Target: Bacterial microcompartment domain-containing protein

Target sequence: MDFRIIKSPSSSTKDILRRRMGGNCKTDLESADAIGLVQGKLIDMIYAADIAEKAVGVTVEDIRGTCPQHMVLLGIFGDTSSVEAALNEIKLKMKEVKAI

Starting minibinder sequence: SVSEEDVVAEMKKLILEAKESGMSKDKIRPMTNNYMKLRRKLKNMSSKQLEEIYQELKKIKAKDFLKYLKKKLKKLQ

Co-folded model of the target and the binder:
């Protein structure tokens, strides 16, 4: 899984993401102080999406909702500390699942 | 005195309570979006304004938080 955080994203960055989410975006991107990006295999990303949806202070969006590949990209939007906490929780829980 | 962080923590507490009570996704998502909008406006508020919002937040129930956010944001326009 690959993790990125964009703090204080530029207007162009938000425009790119808005276009990729199309009419499915329910997030007010102008109000997001940070953007968490998580990419990985579908099975892992379904698990990650559930963790992020349970987090407080963030919204979760599927950025590649029609991708035919097994790779999925999630956007996690909110204040910087809430996004960091959500990403860290995903990292922690993914480490637990893979530690067989 | 009340800080921006104190107000944000109280708002997150209300969102968590709404989620734990089983509030639908159709209400939680706009609640979170409006939380983000109000949070950005807090950055430019005085200590007096932050204290006022903090005391208002302590009086409301989680089920009413979305209504509070919508009303507050309209008033701040």

All structures and binding outcomes here are computational predictions, and none has been measured.

## Step 1: position 32

The binder is changed by p.Thr32Gln, and what follows is weaker predicted binding. Thr32, in binder helix 2, lies against target Gly57, Val58 and Thr59, where a loop runs into a strand. Glutamine hydrogen-bonds to the backbone of Gly57 and Val58 but keeps only the packing on Gly57. The close fit of a short, branched side chain seems to be worth more than those new bonds. The starting design remains the baseline.

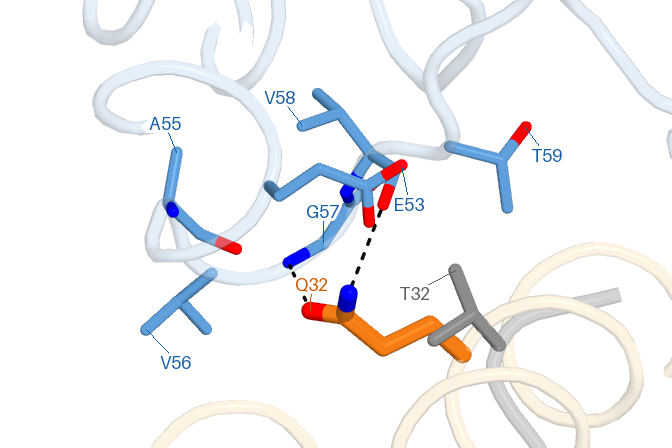
p.Thr32Gln beside target Gly57, Val58 and Thr59, with the old side chain in gray, the new one in orange and target residues in blue. Only one of the repeated predictions is pictured each time, with dashes for its possible hydrogen bonds; only those that persist from model to model count as bonds in the text.

## Step 2: positions 12, 16, 40 and 77

If p.Lys12Gln/p.Leu16Lys/p.Arg40Lys/p.Gln77Ala is introduced, binding is expected to weaken. In binder helix 1, Gln12 and Lys16 still rest on target Val56, and Gln12 keeps the hydrogen bond to target Ser82, but the neutral amide gives up lysine's salt bridge to Asp79. In helix 2, Lys40 bonds to the backbone of target Glu30, whereas arginine lay on Ser31 and paired with Asp33. Binder position 77 makes no stable contact either way.

Three unedited binder residues also lose ground: Tyr35 its hydrogen bond to target Asp79, Met36 its packing on Ser31, and Arg39 its salt bridge to Asp33. The thinner network around the two target aspartates may explain the decline, though no single swap can be blamed. The baseline stays.

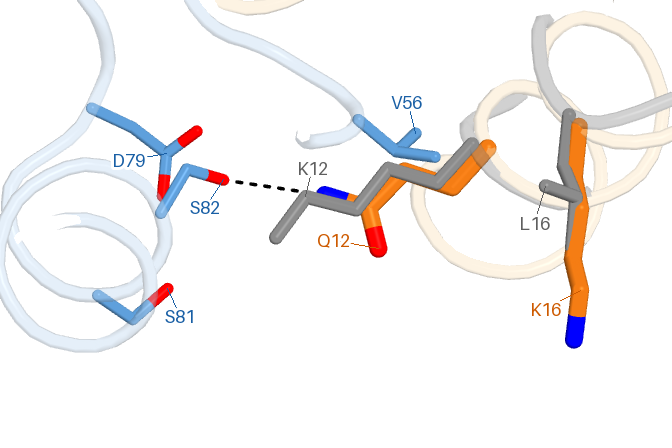
p.Lys12Gln/p.Leu16Lys near target Val56, Asp79 and Ser82.

## Step 3: positions 12, 32, 35 and 36

Introduce p.Lys12His/p.Thr32Gln/p.Tyr35Gln/p.Met36Asn and what you get is a steep decline in predicted binding. The variant cannot be placed reliably on the target, so only the old contacts can guide us. Besides altering Lys12 and Thr32, it removes binder Tyr35 from target Gly57 and Asp79, and binder Met36 from target Ser31 and Gly78. Glycines leave backbone exposed for a ring or a nonpolar chain to cover, and polar amides probably do that poorly. None of the swaps is kept.

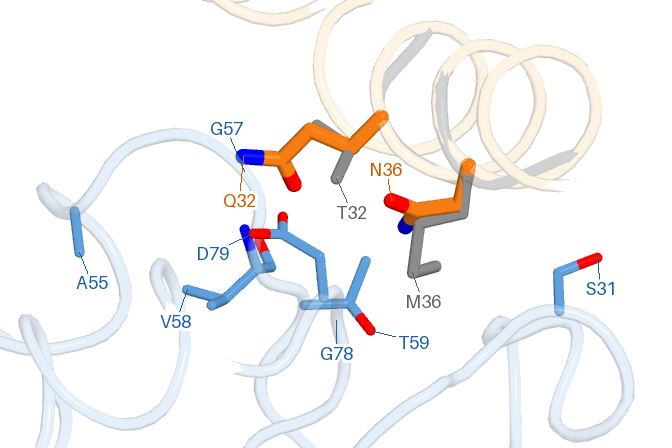
p.Met36Asn/p.Thr32Gln overlaid on the baseline pose, near target Ser31, Gly57, Thr59 and Gly78.

## Step 4: position 35

Predicted binding after p.Tyr35Gln is reduced. In binder helix 2, tyrosine does two jobs, covering target Gly57 and hydrogen-bonding to Asp79. Glutamine only grazes both, and binder Arg40 also loses its salt bridge to target Asp33. An amide can form hydrogen bonds, but it apparently lacks the reach and flat surface that this site uses. Tyr35 stays.

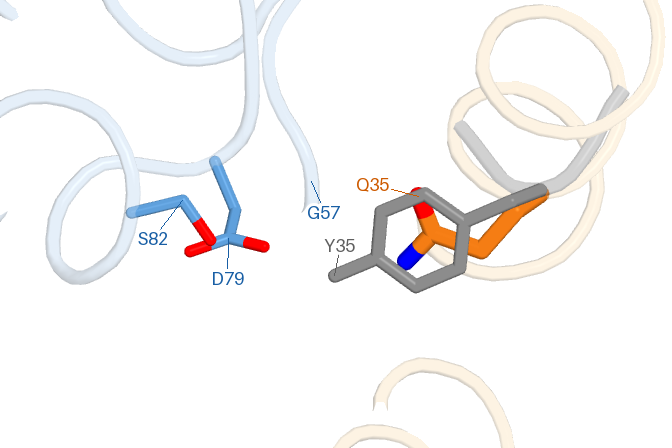
p.Tyr35Gln with target Gly57, Asp79 and Ser82.

## Step 5: positions 16, 19, 39 and 40

Against the baseline, p.Leu16Tyr/p.Lys19Glu/p.Arg39Leu/p.Arg40Tyr is predicted to bind far more weakly. No dependable bound structure emerges. In the baseline, binder Leu16 rests on target Val56, binder Lys19 hydrogen-bonds to the backbone of target Glu53 and Ala55, and both arginines pair with target Asp33. Glutamate cannot donate lysine's hydrogen bonds, and neither leucine nor tyrosine can form a salt bridge. Disturbing both helices at once may be too much, and the set is dropped.

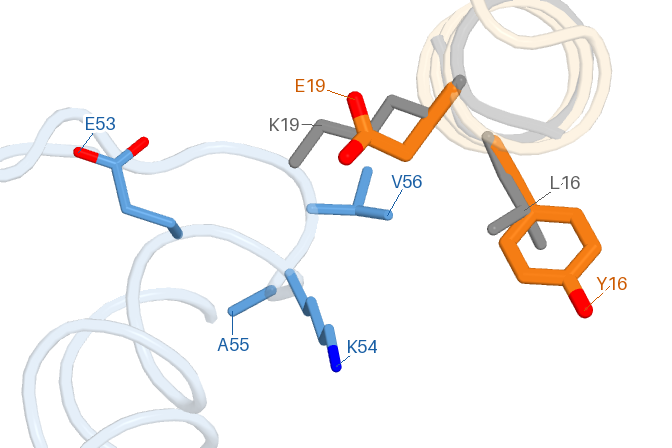
p.Lys19Glu/p.Leu16Tyr overlaid on the baseline pose, beside target Glu53, Lys54, Ala55 and Val56.

## Step 6: positions 16, 19, 36 and 37

The binder is changed by p.Leu16Ala/p.Lys19Gln/p.Met36Tyr/p.Lys37Glu, and the predicted result is severe impairment. The binding pose is again uncertain. Alanine offers target Val56 less surface, glutamine removes the charge near target Glu53, and tyrosine puts a rigid ring where flexible methionine fitted against target Ser31 and Gly78. Binder Lys37 paired with target Asp28, so glutamate there could turn attraction into repulsion. Any of these may contribute, and the baseline is unchanged.

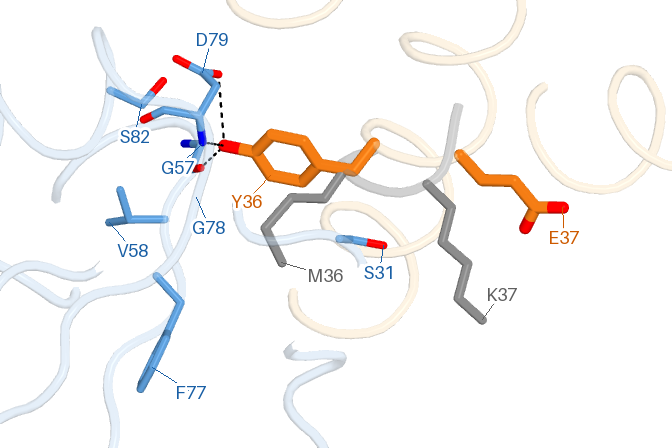
p.Met36Tyr/p.Lys37Glu with target Ser31, Phe77, Gly78 and Asp79.

## Step 7: position 43

If p.Lys43Tyr is introduced, predicted binding stays about the same. Lys43, further along binder helix 2, forms a salt bridge with target Asp33, while tyrosine finds no lasting partner. The bridge looks dispensable, perhaps because binder Arg39 and Arg40 already serve that aspartate in the baseline. The swap is not adopted.

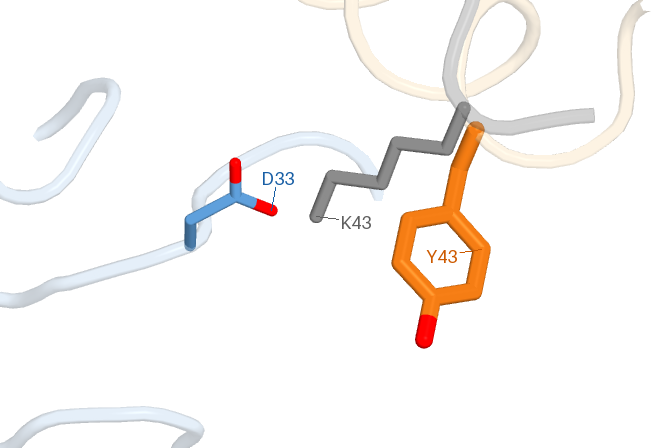
p.Lys43Tyr near target Asp33.

## Step 8: position 37

Introduce p.Lys37Arg and you get an improvement in predicted binding. Both side chains reach from binder helix 2 to pack against Asp28, in a target loop, and both form a salt bridge with it. The contacts alone therefore do not explain the gain, although arginine's broad, flat guanidinium group may engage the carboxylate better than lysine's single amine. Arg37 enters the baseline.

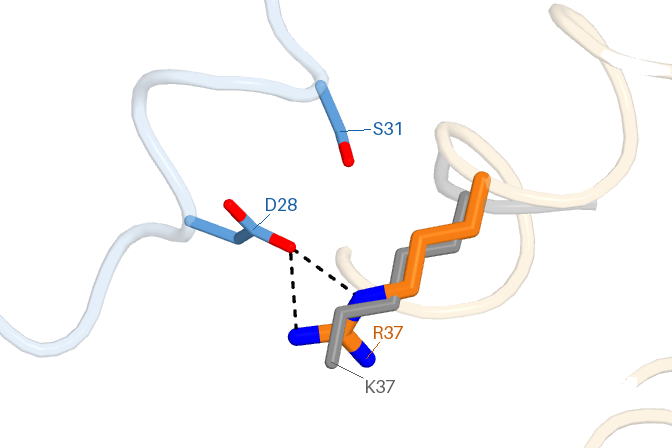
p.Lys37Arg with target Asp28 and Ser31.

## Step 9: positions 19, 25, 29 and 33

Predicted binding after p.Lys19Glu/p.Lys25Tyr/p.Arg29Lys/p.Asn33Ser is greatly reduced. Binder Glu19 loses the backbone bonds to target Glu53 and Ala55 and only skims Lys54 and Val56. This is the end of a target helix, where exposed carbonyls would be expected to suit a positive hydrogen-bond donor. Binder Asn33 bonded to the backbone of target Lys26 and Asp28 and packed on Thr27, but the shorter serine leaves that loop and merely brushes Thr59. Binder Arg40 also loses its bridge to target Asp33.

Elsewhere in the binder, Lys29 preserves the salt bridge to target Glu53, Tyr25 gains packing on target Lys54, and Arg39 gains a backbone bond to target Ser31. These evidently do not cover the losses, and the set is dropped.

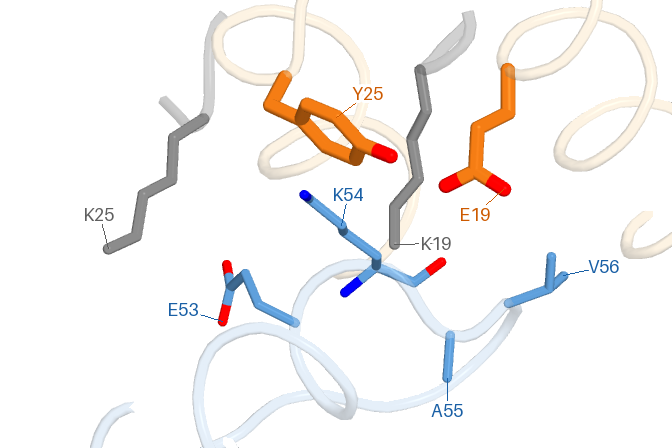
p.Lys19Glu/p.Lys25Tyr beside target Glu53, Lys54, Ala55 and Val56.

## Step 10: positions 39, 43, 71 and 72

Against the baseline, p.Arg39His/p.Lys43Arg/p.Lys71Glu/p.Lys72Val is predicted to bind better. By now binder Arg39 only packs on target Asp79, without its earlier bridge to Asp33, and histidine keeps that packing. Binder Arg43 does not hold lysine's bridge to Asp33 in this model. Positions 71 and 72, in binder helix 4, have no consistent target contact before or after. The contacts leave the gain unexplained, and no one swap can take the credit. All four are carried forward.

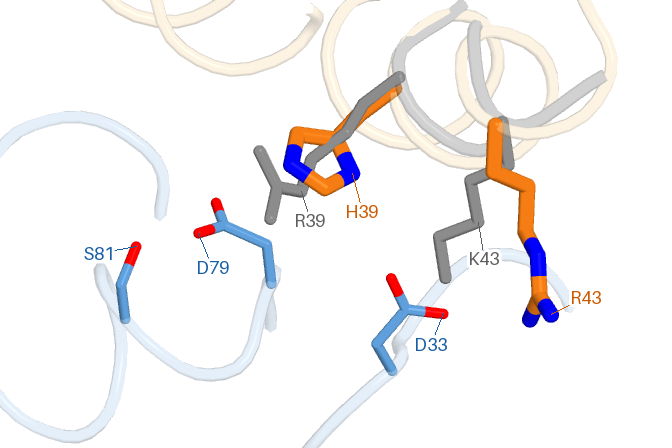
p.Arg39His/p.Lys43Arg near target Asp33, Asp79 and Ser81.

## Step 11: position 21

The binder is changed by p.Ser21Ala, with no net effect on predicted binding. Neither serine nor alanine at this spot in binder helix 1 engages the target. Binder Tyr35 picks up packing on target Asp79, but without apparent benefit. The baseline keeps Ser21.

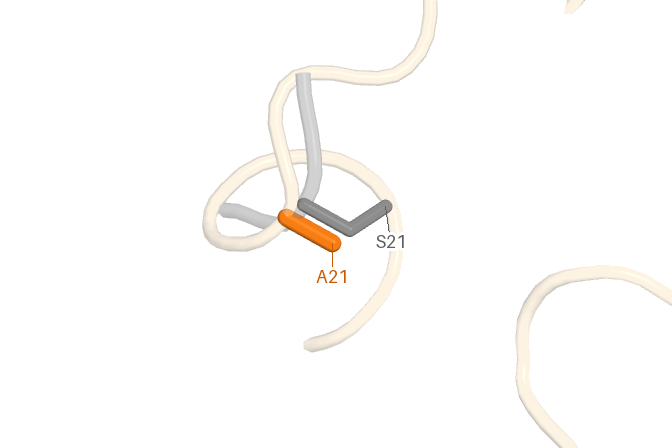
p.Ser21Ala, with no target residue close enough to draw.

## Step 12: positions 12, 15, 32 and 35

If p.Lys12Pro/p.Ile15Glu/p.Thr32Val/p.Tyr35Leu is introduced, binding is expected to weaken sharply. The model finds no trustworthy placement. All four original residues touch target Val56 or Gly57. Proline may distort binder helix 1 and cannot make lysine's hydrogen bond to target Ser82, while glutamate puts a charge where isoleucine met the nonpolar Val56. Leucine lacks tyrosine's hydroxyl for target Asp79. Valine resembles threonine in shape, but its own effect cannot be read from this group. The baseline stands.

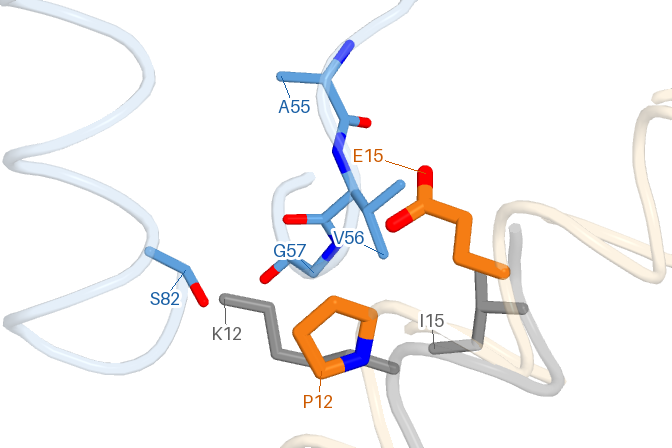
p.Lys12Pro/p.Ile15Glu overlaid on the baseline pose, near target Val56, Gly57 and Ser82.

## Step 13: position 40

Introduce p.Arg40Glu and the result is a large decline in predicted binding. From binder helix 2, arginine lies on target Ser31 and forms a salt bridge with Asp33. Glutamate makes only glancing contact with target Glu30 and Ser31. The likely cause is the loss of that bridge together with a negative charge placed near two target acids. Arg40 stays.

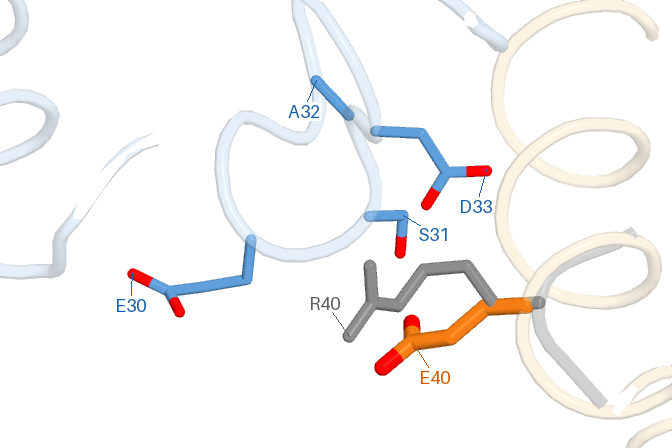
p.Arg40Glu with target Glu30, Ser31, Ala32 and Asp33.

## Step 14: position 30

Predicted binding after p.Pro30Ala is improved. Neither residue is in regular contact with the target. Binder Tyr35 gains packing on target Asp79, but the same contact brought no benefit in step 11, so it is a weak explanation. More plausibly, alanine restores a backbone hydrogen-bond donor and steadies binder helix 2, which carries most of the interface. Ala30 joins the baseline.

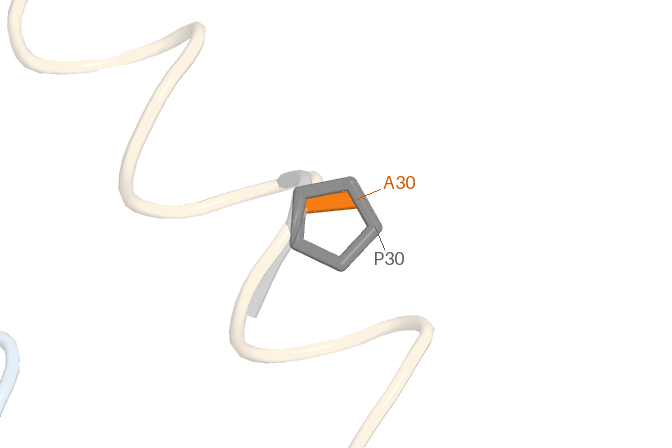
p.Pro30Ala, with no target residue near enough to show.

## Step 15: positions 33, 35, 37 and 40

Against the baseline, p.Asn33Thr/p.Tyr35Val/p.Arg37Trp/p.Arg40Gln is predicted to bind much more weakly. No convincing complex is modelled. The set removes the asparagine that grips the target's Lys26–Asp28 loop, the ring over target Gly57 and Asp79, and the charges that pair with target Asp28 and Asp33. Threonine and valine also favor helices less than the residues typically found there. The individual costs cannot be separated, and nothing is kept.

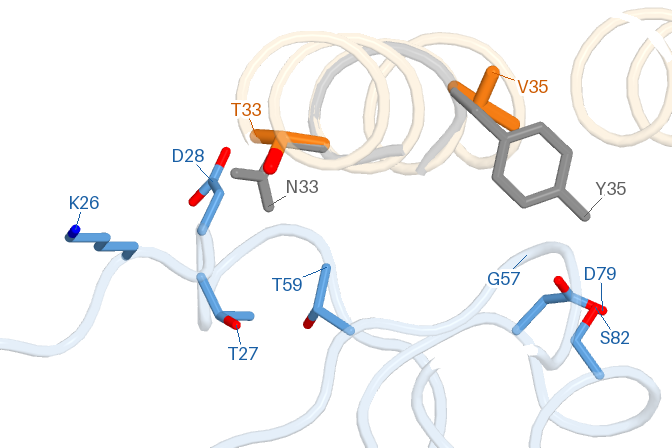
p.Asn33Thr/p.Tyr35Val overlaid on the baseline pose, near target Lys26, Thr27, Asp28, Gly57 and Asp79.

## Step 16: position 15

The binder is changed by p.Ile15Trp, and predicted binding suffers badly. Isoleucine in binder helix 1 packs on target Val56. Tryptophan touches both Val56 and Gly57, but the binder now sits in a different pose. The large ring probably does not fit the original arrangement, so its extra contact comes at the expense of the overall fit. Ile15 stays.

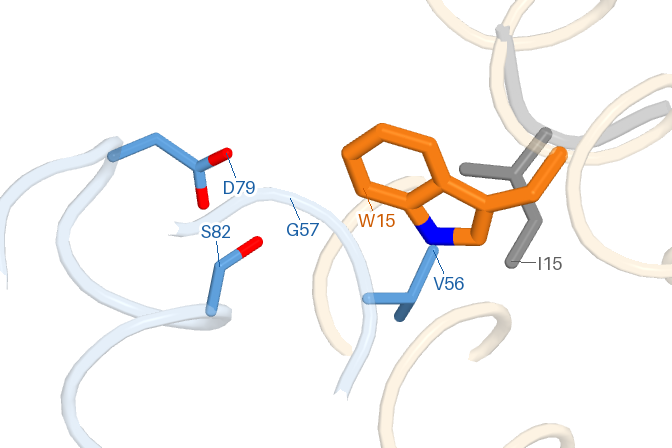
p.Ile15Trp with the old binder overlaid on the new pose, near target Val56, Gly57, Asp79 and Ser82.

## Step 17: position 32

If p.Thr32Arg is introduced, binding is predicted to weaken greatly. Threonine's packing on target Gly57, Val58 and Thr59 gives way to a model with no settled pose. Together with glutamine in step 1, this suggests a snug site that accommodates long polar side chains poorly. Thr32 stays.

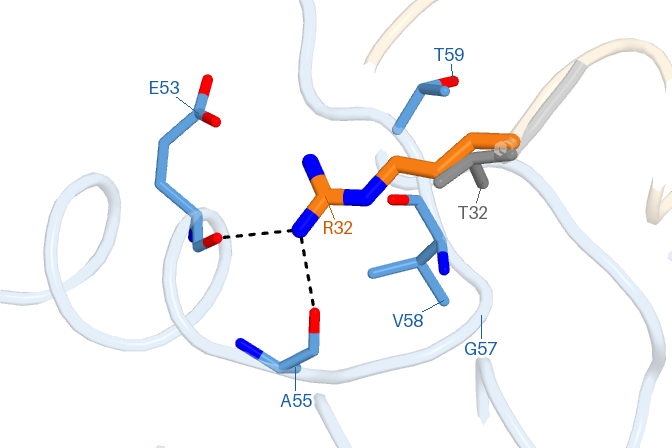
p.Thr32Arg with target Glu53, Gly57, Val58 and Thr59.

## What this target wants

The best design is the baseline from step 14, carrying p.Pro30Ala/p.Lys37Arg/p.Arg39His/p.Lys43Arg/p.Lys71Glu/p.Lys72Val. It is predicted to bind far better than the starting design, and its interface is modelled with confidence.

Final sequence: SVSEEDVVAEMKKLILEAKESGMSKDKIRAMTNNYMRLHRKLRNMSSKQLEEIYQELKKIKAKDFLKYLKEVLKKLQ

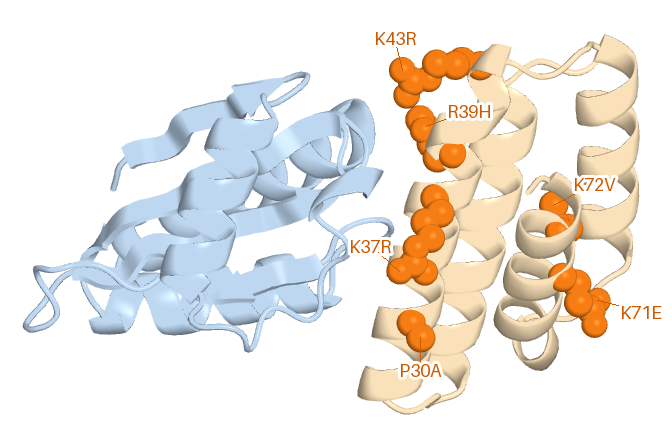
The whole final complex, with the target in pale blue, the binder in pale orange and side chains that differ from the start as orange spheres.

The predictions favor a close fit around the target's Val56–Thr59 stretch. Binder Lys12, Ile15 and Leu16 gather on Val56, with Lys12 also bonding to target Ser82. Single swaps support a moderately sized nonpolar residue at binder position 15, a compact threonine at 32, and tyrosine at 35 to cover target Gly57 and bond to Asp79. Binder Met36 on target Ser31 and Gly78, and the backbone-binding donors Lys19 and Asn33, also look worth keeping, though they were only changed in groups.

The predictions also favor positive charge facing the target's aspartates, with arginine at binder position 37 for Asp28 and at 40 for Asp33. Positions 39 and 43 appear more tolerant: His39 packs on target Asp79, and Arg43 does pair with target Asp33 in the final model, but tyrosine at 43 made little difference. Away from the target, alanine is preferred to proline at binder position 30.

What the predictions disfavor is a bulky ring at 15, a long polar side chain at 32, loss of the tyrosine at 35 and an acid at 40. Acids at 19 and 37 are suspect too, on the evidence of grouped swaps alone.